# Side-chain changes in a minibinder against a Pseudomonas DUF6957 protein

The binder covers a mixed surface on a DUF6957 domain-containing protein from Pseudomonas. Helices near the two ends of the target chain present leucines and phenylalanines, neighbouring strands and loops add exposed tyrosine and tryptophan, and a polar edge carries arginines, serines and threonines. The 92-residue binder lays its third helix across this surface, supported by its other two helices and an acidic tail. All structures and binding effects are computed, with no experimental measurement behind them.

Target sequence: MNLSQLTDFFDRQYTPLDGCSLSAREAEIAVREKLPSRPFCLVKHWTILDLQVSADELEALRSRGLEPVMVYASSVVLDSRGRYQPGDWVRSSFHTSHGPPGFFITKNTVYLLLGMGKRQVITMADLNALTGQ

Starting binder: MSPALLALFERAQREGLALARQLRADYEAGRITLRQARRIHQRGEKAFMAEHRAAFRGPAREELDSNREKLRFLYNFGIINIFIDLDDDDDQ

Predicted structure:
């Protein structure tokens, strides 16, 4: 990857998004009420990543009930399984379904997206440039 | 964006990716778990951020702080991409 490709990646437009406006405590209560047996992770400073994958890769994911979408968050607030310390970053697994606004649901974990975040496409060109391909 | 910050972005991407590649190899060889790989990479990112922030002063530090989350994302993009086929939620 070169500096021009890096600069272009960071200058690419993204979609600002509102997440959950609840406090961390209120959000914990809400997720326990709506999805009482599901592990959860409260996060801040999050980005929903739409991965531009090949048609074959998309079909393979969808045959498993998955979408090529994940969330990256730079600040975990609380992980119900204790996997992370507050302020750790996290990357989710692939998305399986939508819940209420601010809920990002994967196979085993509900990510509750606190406050403002963004949505950004990562193209195959981006993946290749950032990995040195 | 200043040349110093652009150089730091390039370094973050390079170092974060190199670490992620090493960790993937260690994971495939059975030397570490996925959870251990993630923890090691988090420590590397924290050390990288602390080291380089300490070296920036005045207006340069303000510029770095304004781009902190982009810098962290770039460092962590390597492990996001290299481990994209693995489901962190299920590792344990």

## R39H/K46Y/D87S

R39H/K46Y/D87S is predicted to weaken binding relative to the starting design, which remains the running best. Binder Tyr46 hydrogen-bonds to target Asp88 but gives up the lysine's salt bridge, while binder Ser87 loses the aspartate's hydrogen bond to target Ser93. These losses probably matter more than the change at binder position 39, which has little contact either way.

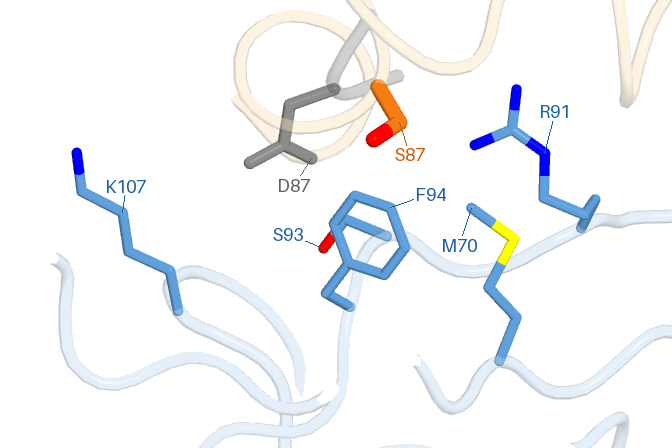
D87S, with the old side chain gray, the new one orange, and target residues including Arg91 and Ser93 blue. Dashes in these pictures mark polar contacts in a single prediction; the text counts only contacts that most of the models share.

## Q13W/N76M

Q13W/N76M is expected to reduce affinity. Binder Trp13 keeps the hydrogen bond to the backbone of target Leu130 and also reaches target Met1. Binder Met76 still rests against target Tyr72 and Trp89, but lacks the asparagine's hydrogen bonds to them. Leaving those polar ring groups without their partner is a plausible cost, as is the loss of the binder's Lys46 salt bridge.

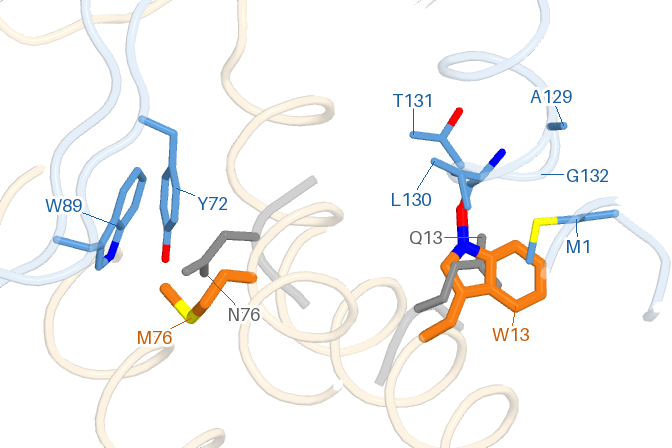
Q13W and N76M with target Met1, Tyr72, Trp89 and Leu130.

## E69Q/F73W/L74M

E69Q/F73W/L74M leaves predicted binding about the same and is not carried forward. Binder Gln69 preserves the hydrogen bond to target Ser74, and binder Met74 covers target Leu6 and Phe10 as leucine does. Binder Trp73 loses target Phe9 but retains its other hydrophobic neighbours. Each replacement largely repeats its predecessor's chemistry, which may explain the tie.

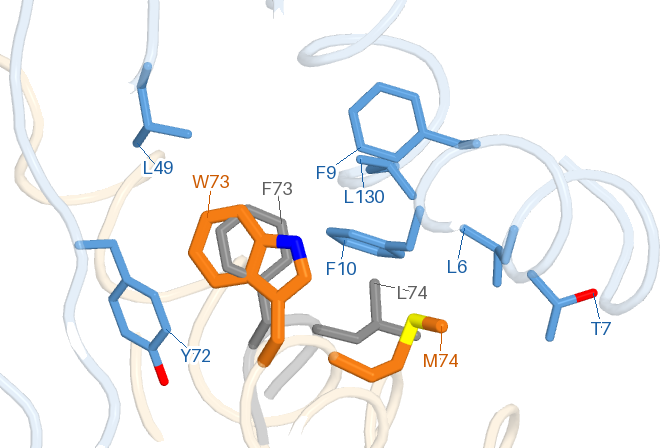
F73W and L74M with target Leu6, Phe9, Phe10 and Tyr72.

## R39M/K46E/E69M

The predicted effect of R39M/K46E/E69M is strongly negative. Binder Glu46 loses the salt bridge to target Asp88, and R39M removes another positive charge near that acid. Binder Met69 exchanges a hydrogen bond to target Ser74 for contact with target His45. Charge reversal is a likely contributor, although the variant does not isolate it.

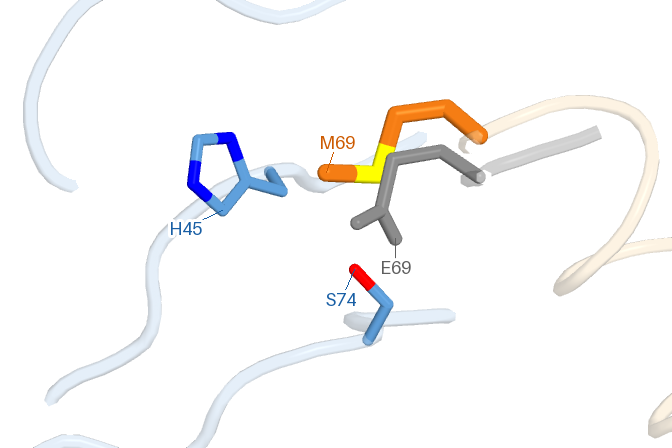
E69M beside target His45 and Ser74.

## G78A/I84L

G78A/I84L is expected to enhance affinity and becomes the running best. The contacts do not readily explain why: binder Ala78 makes no lasting contact, and binder Leu84 keeps target Leu51 while losing Met70. Alanine favors helices more than glycine does, so it may steady the third helix. Elsewhere, binder Phe73 gains contact with target Leu130, and binder Gln13 bonds to the backbone of target Ala129.

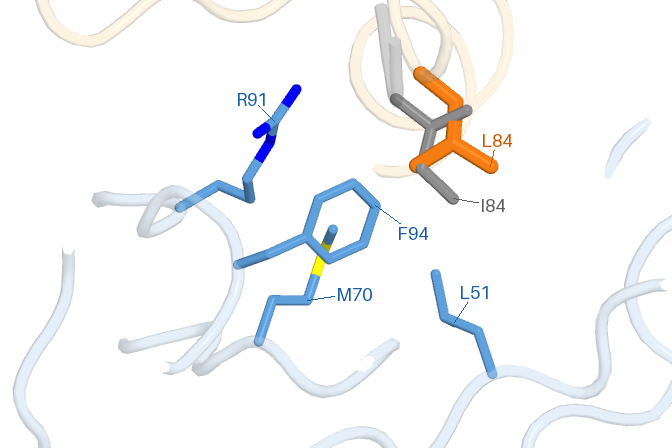
I84L among target Leu51, Met70, Arg91 and Phe94.

## E69M/R72K/N76S

Added to the running best, E69M/R72K/N76S is expected to hurt. Binder Met69 again drops the hydrogen bond to target Ser74, although binder Lys72 maintains the bond to that residue's backbone. The short binder Ser76 bonds to target Tyr72 but no longer to Trp89, suggesting that asparagine is better suited to bridging the two rings.

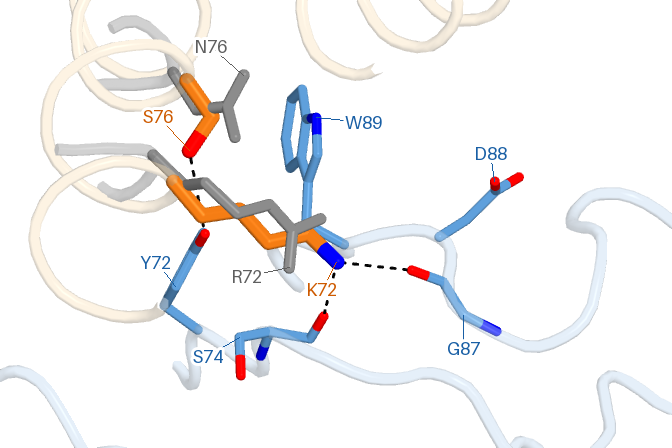
R72K and N76S with target Tyr72, Ser74, Gly87 and Trp89.

## R72H/I80S/N81D

R72H/I80S/N81D is predicted to weaken binding. Binder His72 loses the arginine's hold on target Ser74. Binder Ser80 makes a backbone hydrogen bond to target Arg91 but gives up the isoleucine's contact with target Tyr72 and Trp89, probably leaving those rings less buried. Binder Asp81 stays against target Thr131, now bringing a charge there.

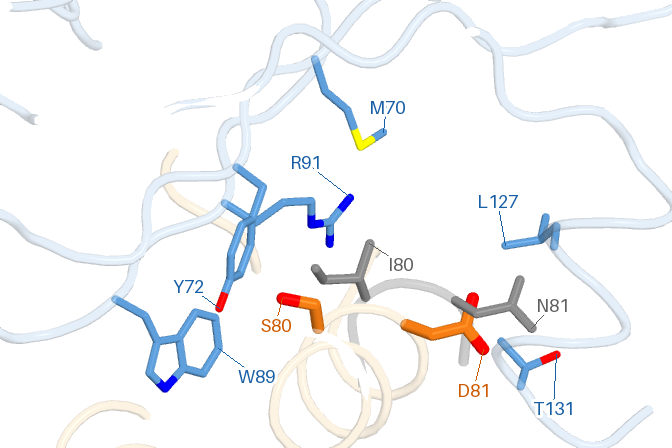
I80S and N81D with target Tyr72, Trp89, Arg91 and Thr131.

## E10M/D89Q

For E10M/D89Q, the predicted effect is negative. Binder Asp89 hydrogen-bonds to target Ser93 and the backbone of target Asn108, whereas glutamine finds no stable partner. A compact carboxylate seems to suit this polar edge. Binder Met10 only grazes the target's N-terminus, where glutamate lies against Met1 and Leu3.

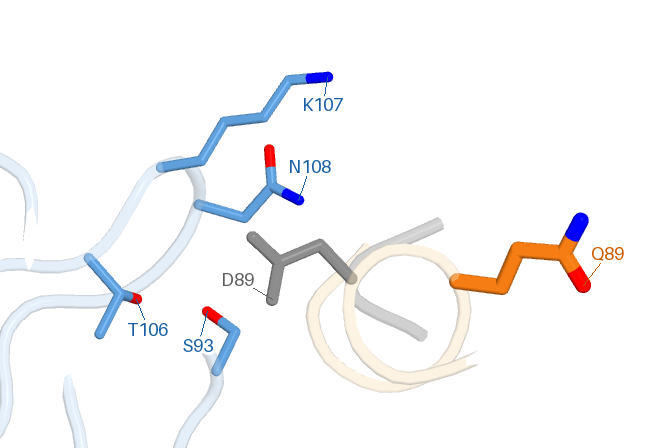
D89Q near target Ser93, Thr106, Lys107 and Asn108.

## A7R/L74M/D88E

A7R/L74M/D88E is predicted to strengthen binding greatly, and all three changes join G78A/I84L in the running best. Binder Met74 keeps the leucine's contacts with target Leu6 and Leu130 and adds Met1 and Phe10, so its flexible chain may fill the space between the target's terminal helices better. Binder Glu88 retains the salt bridge to target Arg91, while binder Arg7 has no persistent contact. L74M also appears in the earlier neutral variant, so any benefit may depend on its surroundings, and it cannot take sole credit.

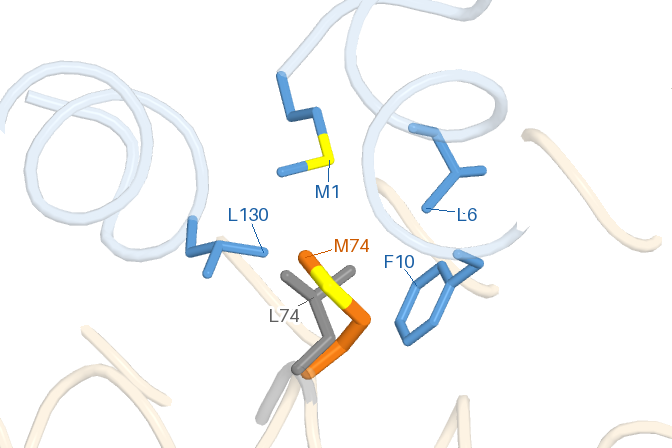
L74M among target Met1, Leu6, Phe10 and Leu130.

## E10Q/N81S

E10Q/N81S is expected to reduce affinity against the new running best. Binder Gln10 gains a hydrogen bond to the backbone of target Met1, but binder Ser81 loses the asparagine's bond to target Thr131. Binder Gln13 also slips from target Thr131 and Gly132, pointing to a looser fit at the target's C-terminus.

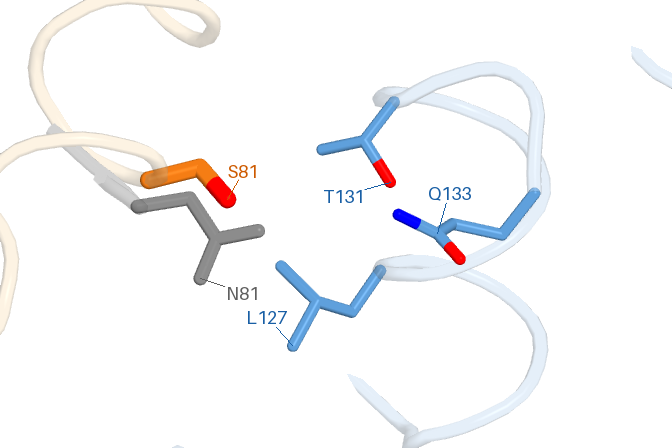
N81S beside target Leu127, Thr131 and Gln133.

## F9L/E10Q

F9L/E10Q is expected to hurt substantially. Binder Leu9 still meets target Leu6 and Phe10, and binder Gln10 gains contacts along the same end of the target, so the size of the drop is not obvious from contacts alone. Leucine may cover this patch less fully than an aromatic ring. Binder Gln13 again withdraws from target Thr131 and Gly132.

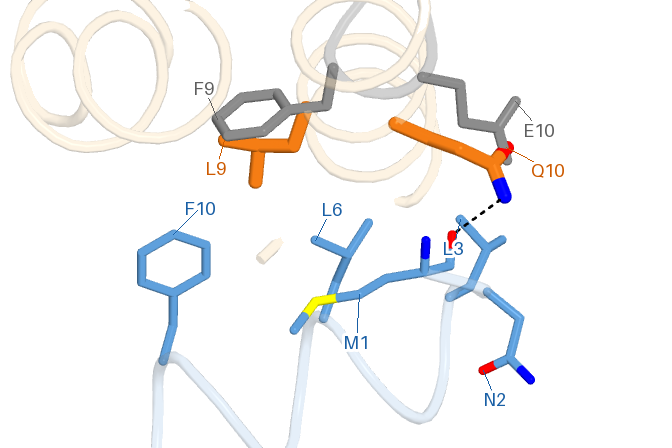
F9L and E10Q with target Met1, Leu3, Leu6 and Phe10.

## N81S/I82H

N81S/I82H has a large negative predicted effect. Binder Ser81 again forfeits the hydrogen bond to target Thr131, which binder His82 merely brushes. Binder Ile82 has no regular target partner, so replacing it may disturb the binder's own packing. Binder Met1 and Phe9 also lose contact with target Leu6.

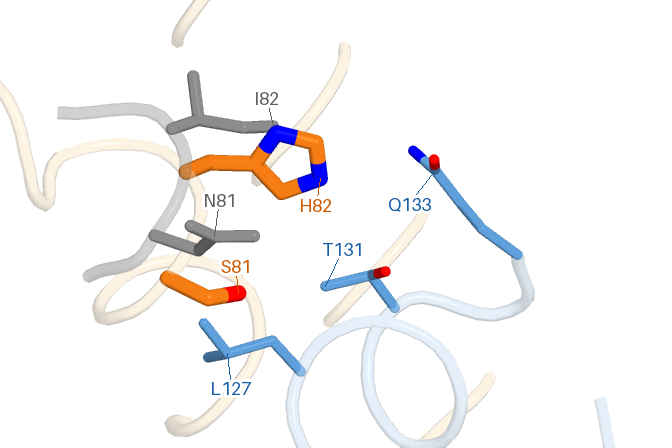
N81S and I82H near target Leu127, Thr131 and Gln133.

## K70F/L84Y

K70F/L84Y is predicted to weaken binding sharply. Binder Phe70 adds target Phe9 to the lysine's contact with Phe10. In the running best, binder Leu84 nestles among target Leu51, Met70 and Phe94, but tyrosine keeps only Phe94. Its long, rigid side chain probably fits this hydrophobic site poorly, though the change at binder position 70 may share the cost.

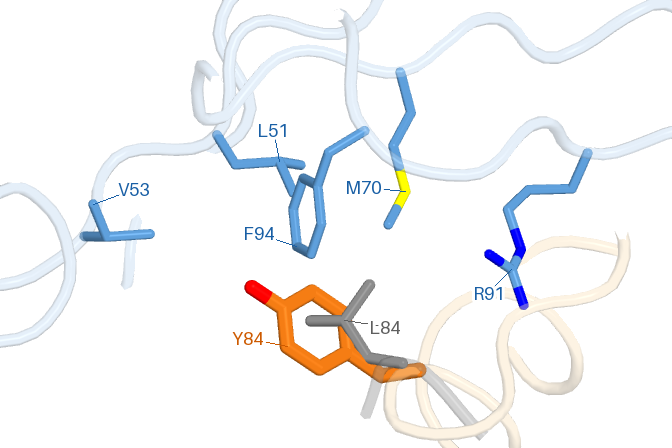
L84Y among target Leu51, Val53, Met70 and Phe94.

## R38M/F73V

With R38M/F73V, expected affinity is essentially unchanged, and the running best stays. Binder Met38 loses the arginine's contact with target Tyr84. Binder Val73 retains target Phe10 and Tyr72 but releases Phe9 and Leu130. Nearby binder Phe77 picks up target Tyr72 and Ile122, which may compensate for the smaller side chain.

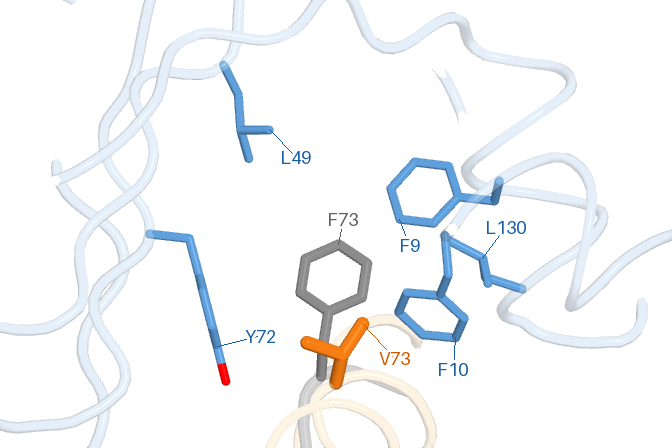
F73V with target Phe9, Phe10, Tyr72 and Leu130.

## F9L/L34Y/E51R

F9L/L34Y/E51R is expected to hurt. Binder Tyr34 only skims target Arg91, and binder position 51 stays out of the interface, so their contacts explain little. Binder Leu9 keeps target Leu6 and Phe10, but binder Met1 and Gln13 lose contacts, suggesting that the first helix sits less snugly.

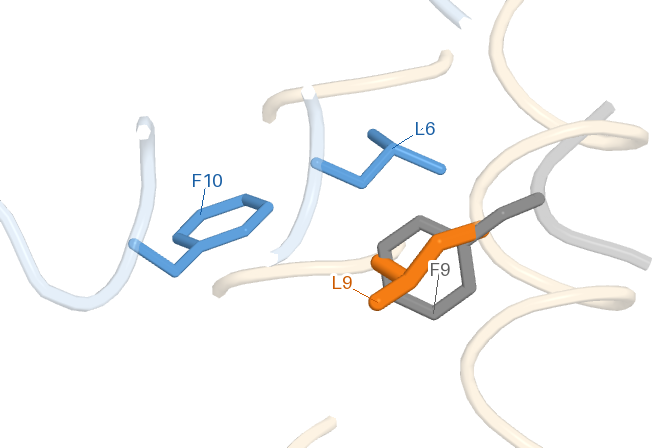
F9L beside target Leu6 and Phe10.

## F9L/Q13N

F9L/Q13N is expected to reduce affinity markedly. Binder Asn13 still bonds to the backbone of target Met1 and Leu130, but loses the bond to Ala129 and the contacts with Thr131 and Gly132. Glutamine's extra methylene appears to help it span both ends of the target. Binder Leu9 keeps its usual neighbours, and its contribution cannot be separated.

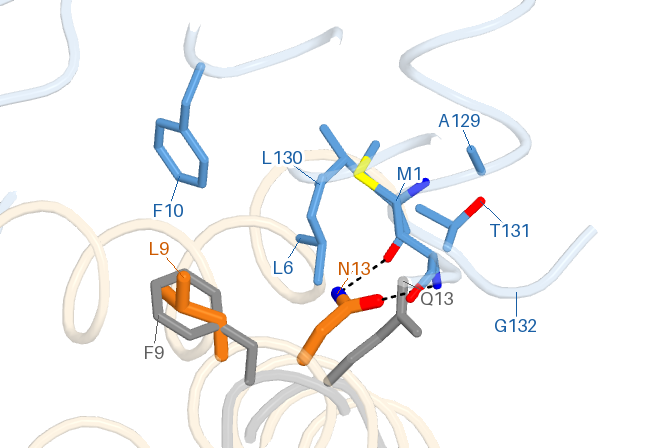
Q13N and F9L with target Met1, Leu6, Phe10, Ala129 and Leu130.

## N81F/E88D

The predicted effect of N81F/E88D is negative. Binder Phe81 trades the hydrogen bond to target Thr131 for hydrophobic contact with target Leu49, Ile122 and Leu130, while binder Asp88 keeps the salt bridge to target Arg91. The binder shifts on the target, and its Met1 and Phe9 leave target Leu6. Accommodating the ring may cost more than its new contacts return.

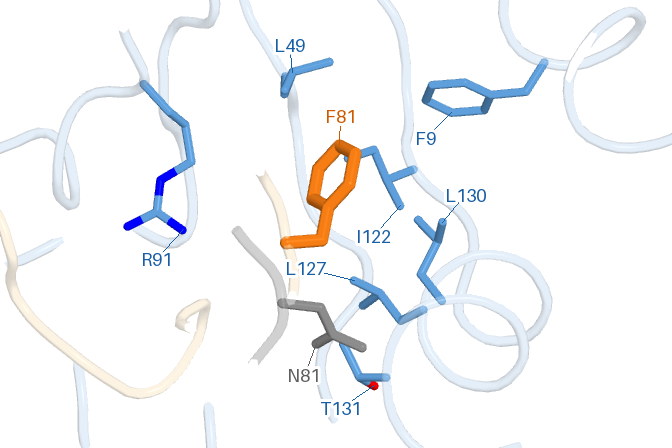
N81F among target Leu49, Ile122, Leu130 and Thr131.

## F9L/R21E

F9L/R21E is predicted to weaken binding greatly. Here binder Leu9 leaves target Leu6 and Phe10 and only grazes Leu3, while binder Gln13 loses its bonds to target Met1 and Ala129. Binder Glu21 gives up the arginine's faint contact with target Gln133, and its negative charge may be unwelcome near the target's C-terminus.

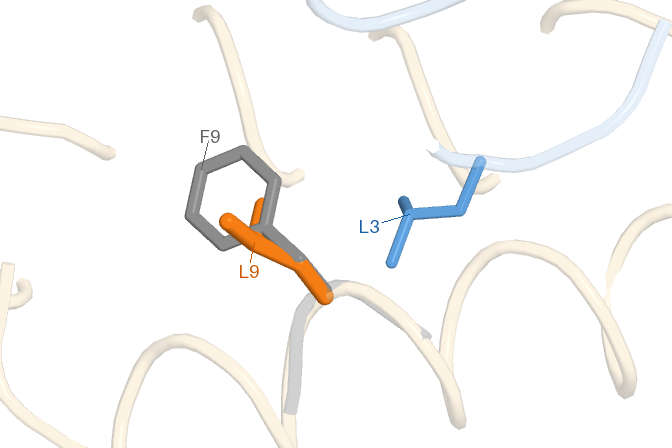
F9L near target Leu3, with the old binder laid onto the new pose.

## A7R/L74M/G78A/I84L/D88E

The best design overall combines G78A/I84L with A7R/L74M/D88E. It is predicted to bind far better than the starting design, and its interface is modelled with confidence.

Final binder: MSPALLRLFERAQREGLALARQLRADYEAGRITLRQARRIHQRGEKAFMAEHRAAFRGPAREELDSNREKLRFMYNFAIINIFLDLDEDDDQ

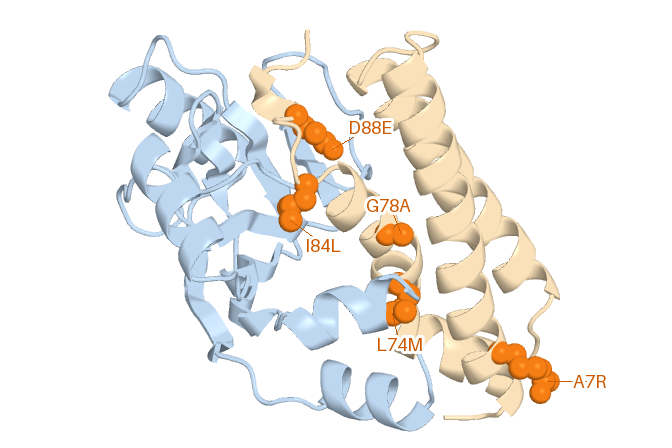
The final complex, with the target pale blue, the binder pale orange and side chains that differ from the start as orange spheres.

## What this target wants from a binder

Every variant combines changes, so preferences at single positions are inferences. The predictions favor hydrophobic cover over the target's terminal helices, supplied by binder Phe9, Phe73, Met74 and Phe77. Binder position 73 appears tolerant, since tryptophan and valine both occur in neutral variants, whereas every variant with F9L fares worse. Aliphatic side chains are favored at binder position 80, over target Tyr72 and Trp89, and at position 84, against target Leu51, Met70 and Phe94. Alanine at binder position 78 may support the helix behind these contacts.

The predictions also favor amides of suitable length: binder Gln13 linking the target's two ends, binder Asn76 bridging target Tyr72 and Trp89, and binder Asn81 meeting target Thr131. Around the rim, they favor binder Lys46 opposite target Asp88, binder Glu69 or a similar polar residue at target Ser74, and an acidic binder tail, with Glu88 and Asp89 facing target Arg91, Arg83 and Ser93.

They disfavor an acid opposite target Asp88, tyrosine at binder position 84, and shortening the binder's hydrogen-bonding amides or exchanging them for large hydrophobic side chains, even where the replacement touches more of the target.